Mutating a nanobody against UPF0125 protein DEO98_04195

The nanobody covers a surface of the Legionellales UPF0125 protein DEO98_04195 made of strand residues, helical segments and neighbouring loops, with hydrophobic side chains lying among polar and acidic ones. All structures and binding outcomes here come from computation, not experiment.

Target: MHFVCALRNSMVKIEIAYVAQNQAYFYQILELPVNTTVEQALELSDIYCNFPETKTLTVGIFAKAVSRTQLLVTGDRIELYRPLTLNPKDRRKLLSKSSKKA

Starting nanobody: QVQLQESGGGLVQAGGSLRLSCAASGNTSSIYLMGWYRQAPGKEREFVAGIFRSGSTVYADSVKGRFTISRDNAKNTVYLQMNSLKPEDTAVYYCAVAIRRPGGTYIREYYWGQGTQVTVSS

Predicted structure:
């Protein structure tokens, strides 16, 4: 149908990805009108319901932080970055201190 | 199984205003985006304006500042207020809704109205 082809210039197709601290991950593909922002896509997706902590996280596209008001283009992959935390070595130290419990 | 009924088109002089309405009926609970597209003769259908279930809006660059989309959730009705109309706004305007499928990739279904003619004379 000619109609689907005409909509390609009116739509963007994007991805949303997030890896939580407990290793759970979120991945979703959305098709949205042109001029849709990063925040509009996040609000439409399931990410805030499933991972409420992401509402305040830094957002990036292709490993670069972006404004939540940035307009999307087809091929964008929105990523949510958890704050800088202890590296794995320092985390293992903390966990060994707490491992004495039952 | 969403049905759309557009109204409000007509003939207007340049600089004038029109208000389009689109009422949605049927299985409307999964609608995440309601909006308007337009098609002038010999041209591809293009996005005009949309309103997400959250209430946030999105506009094509060509209409930003002149057109306003709004929604009455109780009536499942979307409105397009078109101000400062120009001859290049002449087109058939189509109401569209997008349905979100649960649990994954969501857009596969667009439902469309029959269209309403807007003609802007100079």
């Amino acid at each position: 149908m000619h109609f689907v082809c005409a909509l390609r210039n009116s739509m963007v197709k994007i991805e949303i990805a997030y890896v939580a601290q407990n290793q759970a991950y979120f991945y979703q593909i959305l098709e949205l009108p042109v001029n849709t922002t990063v925040e509009q896509a996040l609000e439409l997706s399931d990410i805030y319901c499933n991972f409420p902590e992401t509402k305040t996280l830094t957002v990036g596209i292709f490993a670069k932080a972006v404004s939540r008001t940035q307009l999307l283009v087809t091929g964008d992959r929105i990523e949510l970055y958890r704050p800088l935390t202890l590296n794995p070595k320092d985390r293992r130290k903390l966990l060994s201190k707490s491992s004495k419990k039952a | 199984q969403v049905q759309l009924q557009e109204s409000g088109g007509g003939l207007v002089q340049a600089g004038g205003s029109l208000r389009l309405s689109c009422a949605a009926s049927g299985n409307t609970s999964s609608i995440y985006l309601m909006g308007w597209y337009r098609q002038a003769p010999g041209k591809e259908r293009e996005f005009v304006a949309g309103i997400f279930r959250s209430g946030s809006t999105v506009y094509a660059d060509s209409v930003k500042g002149r057109f306003t989309i709004s929604r009455d959730n109780a009536k499942n009705t979307v409105y397009l207020q078109m101000n400062s109309l120009k001859p290049e706004d002449t087109a058939v305007y189509y109401c569209a809704v997008a349905i979100r499928r649960p649990g994954g990739t969501y857009i596969r279904e667009y439902y469309w109205g029959q269209g309403t003619q807007v003609t802007v004379s100079s």

Numbering runs sequentially along each chain, not by an antibody scheme. Each round mutates the best nanobody so far, the template, and is compared with it.

Round 1. S56N changes a CDR2 serine that grazes target Gln40 and Glu43, while Y106P replaces a CDR3 tyrosine lying against target Leu30 and Leu44. Predicted binding is far weaker, and the template stays. The variant has no reliable placement on the target, and the two mutations' effects cannot be separated here.

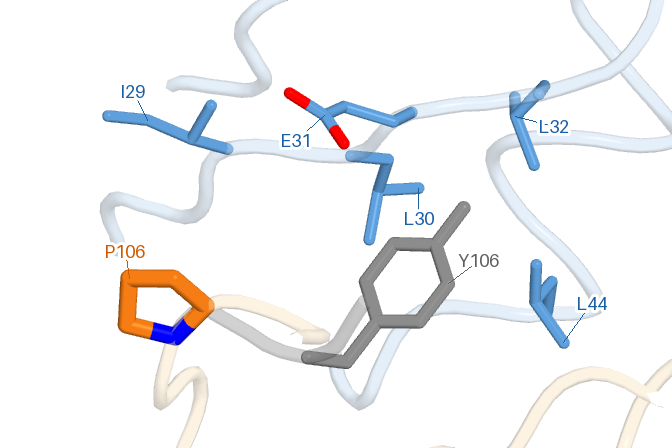
Y106P laid onto the starting pose near target Ile29, Leu30, Glu31, Leu32 and Leu44, with the old side chain gray, the new one orange and target residues blue. Throughout, dashed lines are the polar contacts of just the one model drawn; some don't hold up in repeat predictions, and the text doesn't count them.

Round 2. G104N replaces a CDR3 glycine that only brushes target Gln28. The variant is predicted to bind better and becomes the template. Asn104 makes a backbone hydrogen bond to Gln28, Gly103 makes one to target Asp46, and Thr105 packs on target Tyr27 and pairs backbones with target Ile29, although Tyr106 leaves Leu30. Replacing a flexible glycine probably helps the loop settle along the target strand.

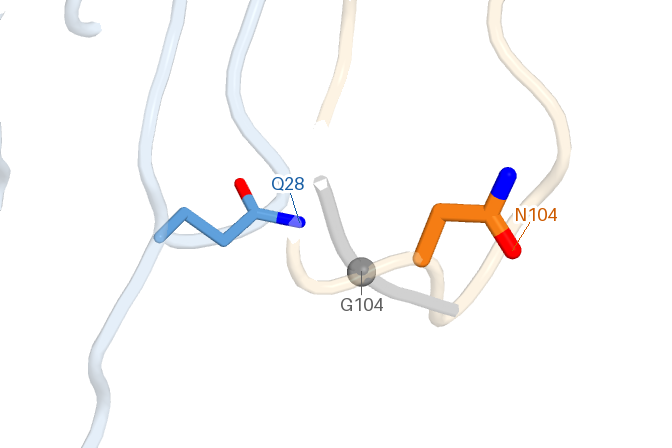
G104N beside target Gln28.

Round 3. Y106P alone removes a tyrosine that now packs on target Lys13, Ile29 and Glu31 and hydrogen-bonds to Glu31. Predicted binding is weaker, so the template is unchanged. Proline keeps only Ile29, and several contacts gained in round 2 disappear. In this setting, the ring and hydroxyl seem to help hold the loop down.

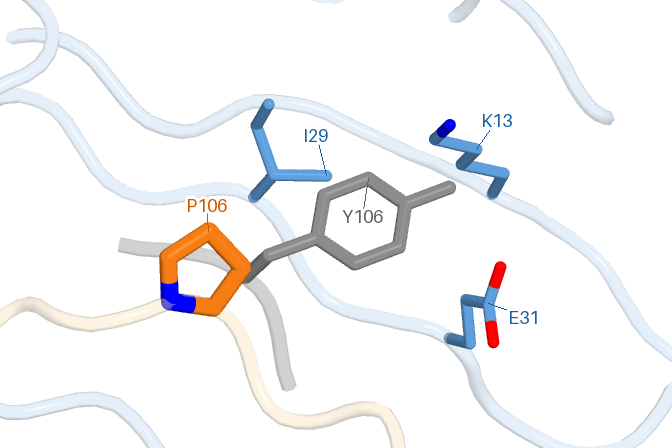
Y106P with target Lys13, Ile29 and Glu31.

Round 4. R100L replaces a CDR3 arginine that forms a salt bridge with target Asp46 and hydrogen-bonds to the backbone of target Leu44. This variant is predicted to bind worse and is dropped. Leucine scarcely reaches Leu44, and contacts from nanobody Arg45, Asn104 and Thr105 also go. The likely cost is the positive charge facing Asp46.

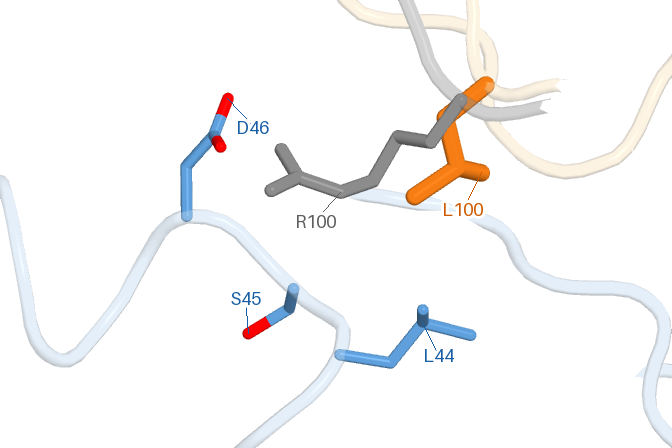
R100L near target Leu44, Ser45 and Asp46.

Round 5. Y110R changes a CDR3 tyrosine that rests on target Met11 and hydrogen-bonds to the backbone of target Glu31. Predicted binding is about the same, and the template stands. Arginine finds no lasting partner and Gly103 loses its bond to target Asp46, so the contacts do not explain the tolerance.

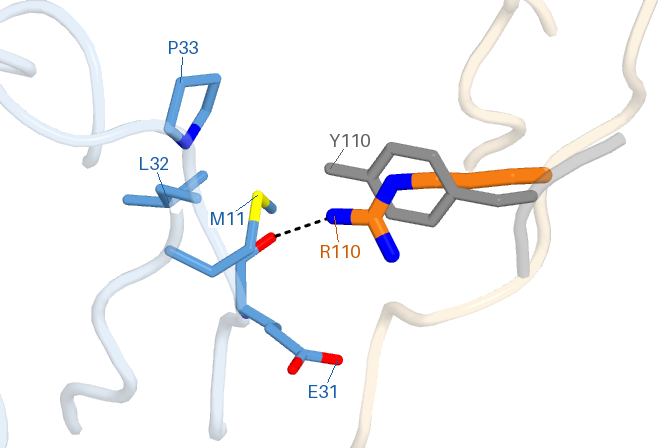
Y110R near target Met11, Glu31, Leu32 and Pro33.

Round 6. Y32G removes a CDR1 ring from target Leu44, and Y106P again removes the tyrosine on target Lys13, Ile29 and Glu31. Together they give stronger predicted binding, and both enter the template. Gly32 and Pro106 make only glancing contacts and Asn104 and Thr105 lose their hold on the strand, but Arg100 now packs on Leu44. Since Y106P alone hurt the same template, Y32G makes the difference, perhaps by freeing room for CDR3. Whether it would help without the proline is untested.

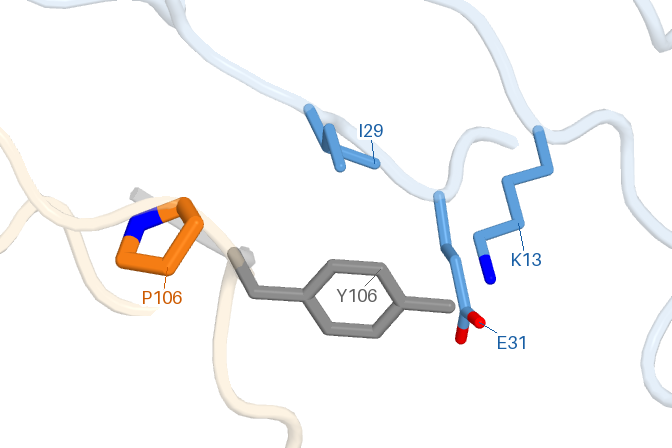
Y106P, one of the paired mutations, with target Lys13, Ile29 and Glu31.

Round 7. F52W enlarges a CDR2 ring that sits on target Gln40 and Leu44. The variant is predicted to bind far worse and is set aside. No dependable pose emerges, possibly because the indole is too bulky for the space against this helix.

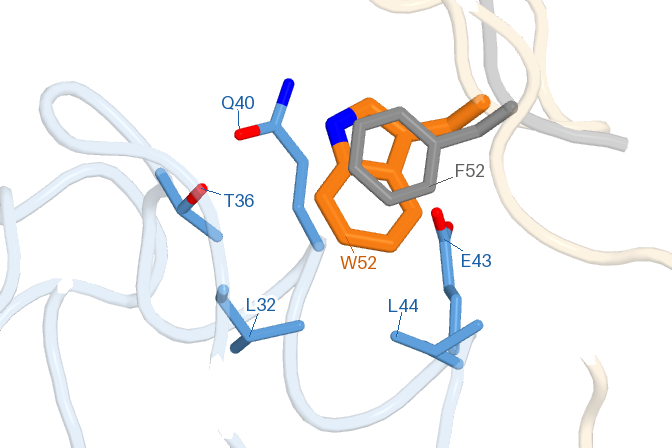
F52W among target Leu32, Thr36, Gln40, Glu43 and Leu44.

Round 8. S56Q lengthens the CDR2 serine, which now hydrogen-bonds to target Gln40. Predicted binding is much weaker, and serine stays. Glutamine still bonds to Gln40, but neighbouring Thr57 loses its backbone bond to that residue. The longer side chain may nudge CDR2 out of position.

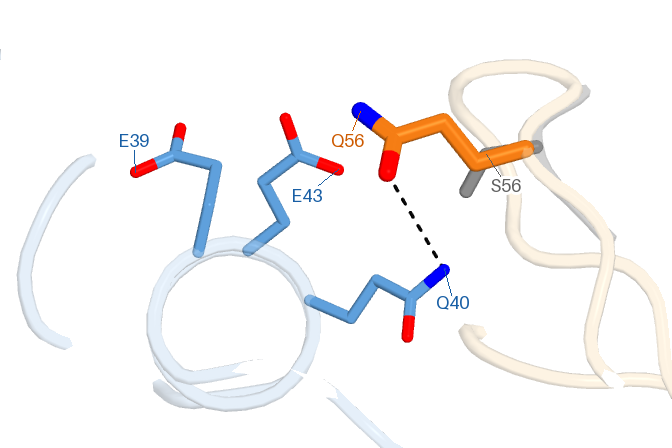
S56Q near target Glu39, Gln40 and Glu43.

Round 9. S56N puts a shorter amide in place of the same serine bonded to target Gln40. It too is predicted to bind far worse and is discarded. The model cannot place it with confidence, suggesting that even modest extra bulk fits poorly here. This mutation could account for much of round 1.

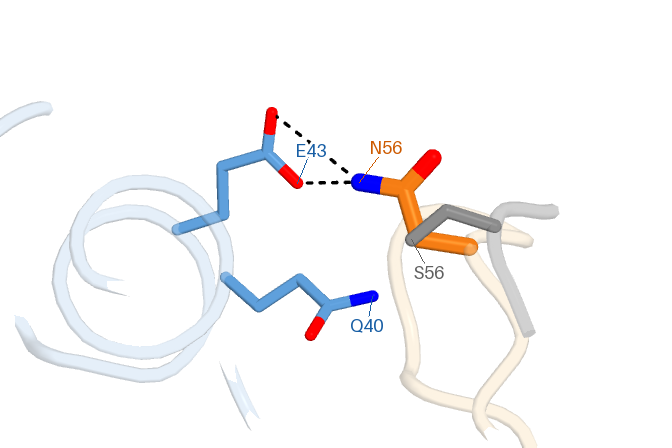
S56N with target Gln40 and Glu43.

Round 10. R108T replaces a CDR3 arginine that has no persistent contact with the target. Predicted binding is stronger, making this the template. Thr108 hydrogen-bonds to the backbone of target Glu31. Elsewhere, Phe47 gains target Val34, Phe52 gains target Thr36, and Arg53 bonds to the backbone of target Glu43. A short polar side chain apparently suits the strand edge and lets the nanobody sit closer.

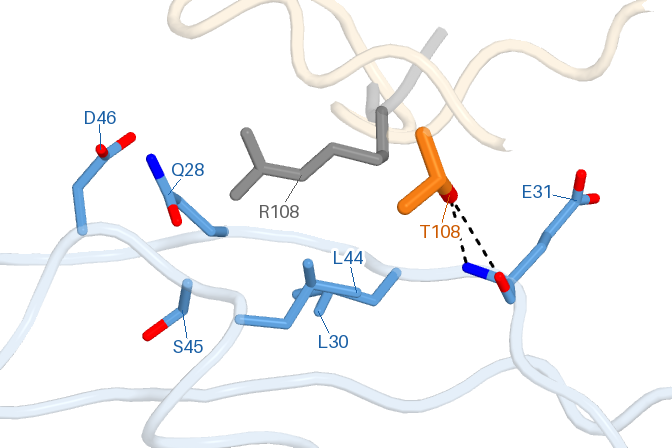
R108T with target Gln28, Leu30, Glu31, Leu44, Ser45 and Asp46.

Round 11. Y59R changes a CDR2 residue with a backbone hydrogen bond to target Asn35, while T108Q replaces the threonine bonded to target Glu31. The pair is predicted to bind worse, leaving the template as it is. Arg59 keeps the Asn35 bond, whereas Gln108 trades the Glu31 bond for packing on target Leu30 and Leu44. Arg53 loses its bonds to the target helix too. The lost threonine bond is a plausible cause, but neither mutation is isolated.

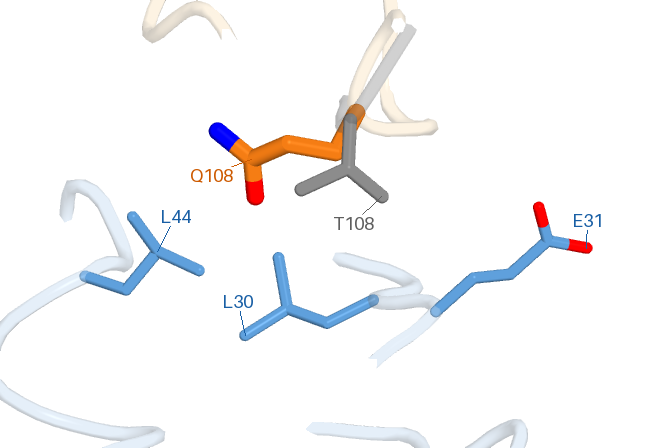
T108Q near target Leu30, Glu31 and Leu44.

Round 12. V58H replaces a CDR2 valine nestled against target Asn35. Predicted binding is far weaker, so valine remains. The complex has no convincing pose. A larger polar ring may crowd the place where flanking Thr57 and Tyr59 make their backbone bonds.

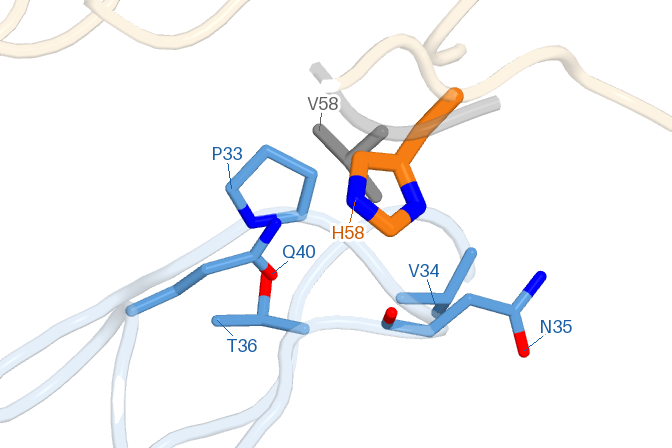
V58H near target Pro33, Val34, Asn35, Thr36 and Gln40.

Round 13. R53S shortens a CDR2 arginine that hydrogen-bonds to the backbone of target Glu43 and Leu44. Predicted binding hardly changes, and the template is retained. Serine makes no stable contact, so those bonds seem dispensable, perhaps because water satisfies them nearly as well.

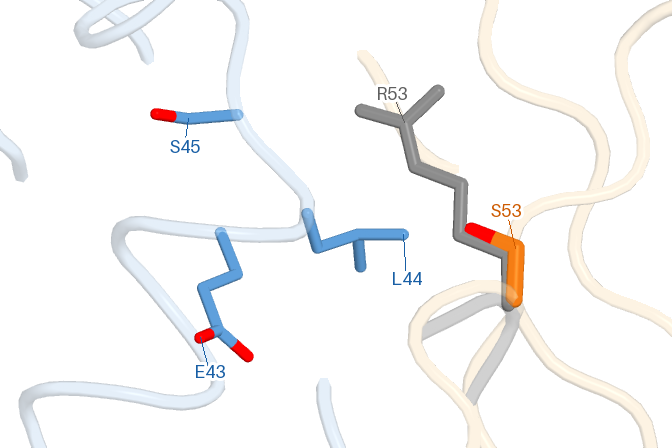
R53S beside target Glu43, Leu44 and Ser45.

Round 14. P106V replaces the proline now lying across target Ile29, Leu30 and Glu31, and Y110P replaces the tyrosine contacting target Met11 and Glu31. This combination is predicted to bind far worse and is not kept. Val106 holds only Ile29, Pro110 has no regular partner, and the Phe47, Phe52 and Arg53 contacts gained in round 10 vanish. Arginine was tolerated at 110 earlier, so altered loop shape is a likelier cause than loss of the ring, though either mutation could be responsible.

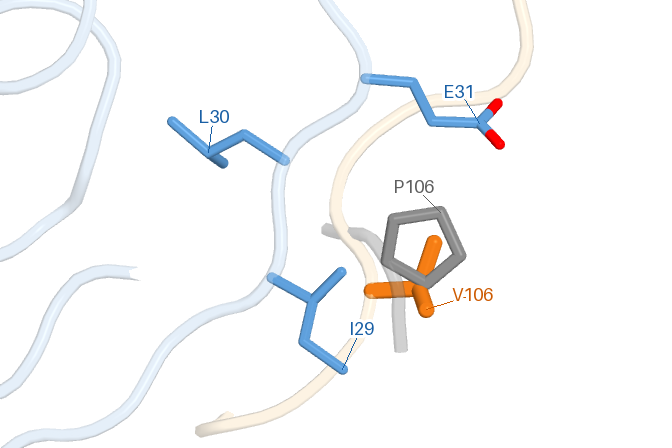
P106V against target Ile29, Leu30 and Glu31.

Round 15. S56D puts an acid in place of the serine bonded to target Gln40. Predicted binding is weaker, and the template holds. Asp56 lies close to the like charge of target Glu43, and Phe52 comes off target Thr36 and Leu44. Repulsion may contribute, but the neutral amides also fared poorly, making size the likelier common problem.

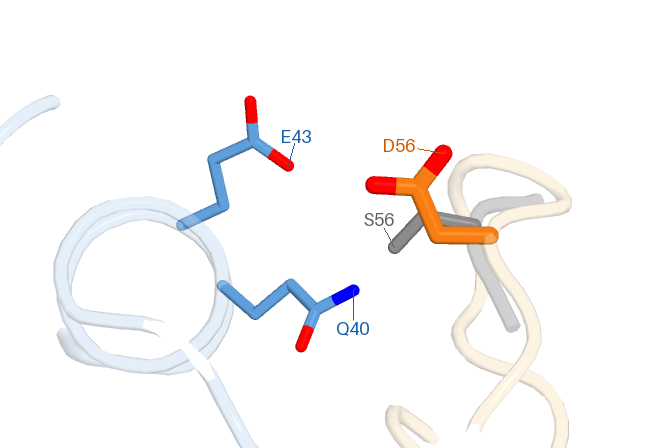
S56D near target Gln40 and Glu43.

Round 16. R100Y replaces the arginine that packs on target Leu44, bonds to its backbone and pairs with target Asp46. The variant is predicted to bind worse and is left behind. Tyrosine packs on target Leu30, Glu31, Leu32 and Leu44 and bonds to the Glu31 backbone, but the salt bridge goes, as does Pro102's contact with Asp46. Broader packing apparently cannot replace the charge pair, consistent with round 4.

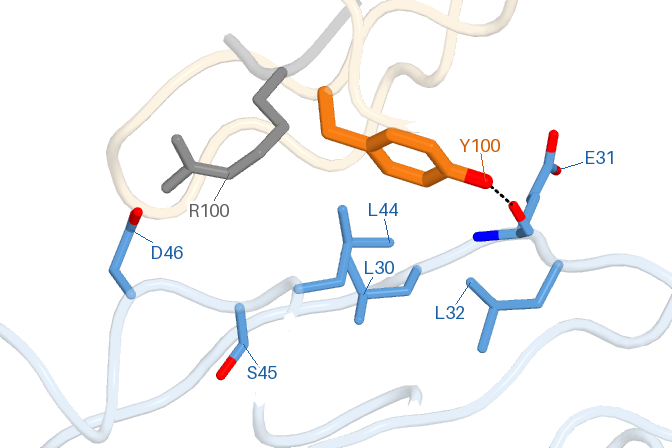
R100Y among target Leu30, Glu31, Leu32, Leu44, Ser45 and Asp46.

The best design is the round 10 template, carrying Y32G, G104N, Y106P and R108T. It has a confidently modelled interface and is predicted to bind far better than the start.

Final nanobody: QVQLQESGGGLVQAGGSLRLSCAASGNTSSIGLMGWYRQAPGKEREFVAGIFRSGSTVYADSVKGRFTISRDNAKNTVYLQMNSLKPEDTAVYYCAVAIRRPGNTPITEYYWGQGTQVTVSS

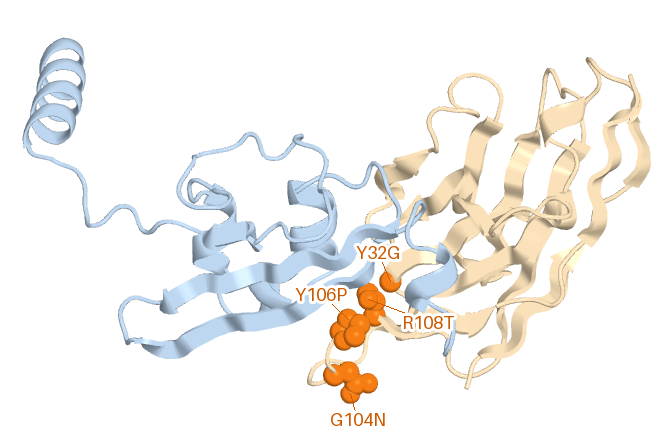
The final complex, with the target pale blue, the nanobody pale orange and the side chains that differ from the start as orange spheres.

Against this target, the predictions favor a compact CDR2: Phe52 on target Thr36, Gln40 and Leu44, a small hydroxyl at 56 for Gln40, and valine at 58 against target Asn35. In CDR3 they favor arginine at 100 facing target Asp46, and a loop that follows the target strand, with Ile107 pairing backbones with Ile29 and a short threonine at 108 bonding to Glu31. Proline at 106 is favored only alongside glycine at 32, and Asn104 helps when introduced but ends with no steady contact. Framework Tyr37, Phe47 and Trp112, never mutated, supply aromatic packing around target Leu7, Ser10, Met11 and Pro33. Nanobody positions 53 and 110 each tolerate a substitution. The predictions argue against extra bulk at 52, 56 or 58, an acid beside target Glu43, and trading the Asp46 salt bridge for hydrophobic contact.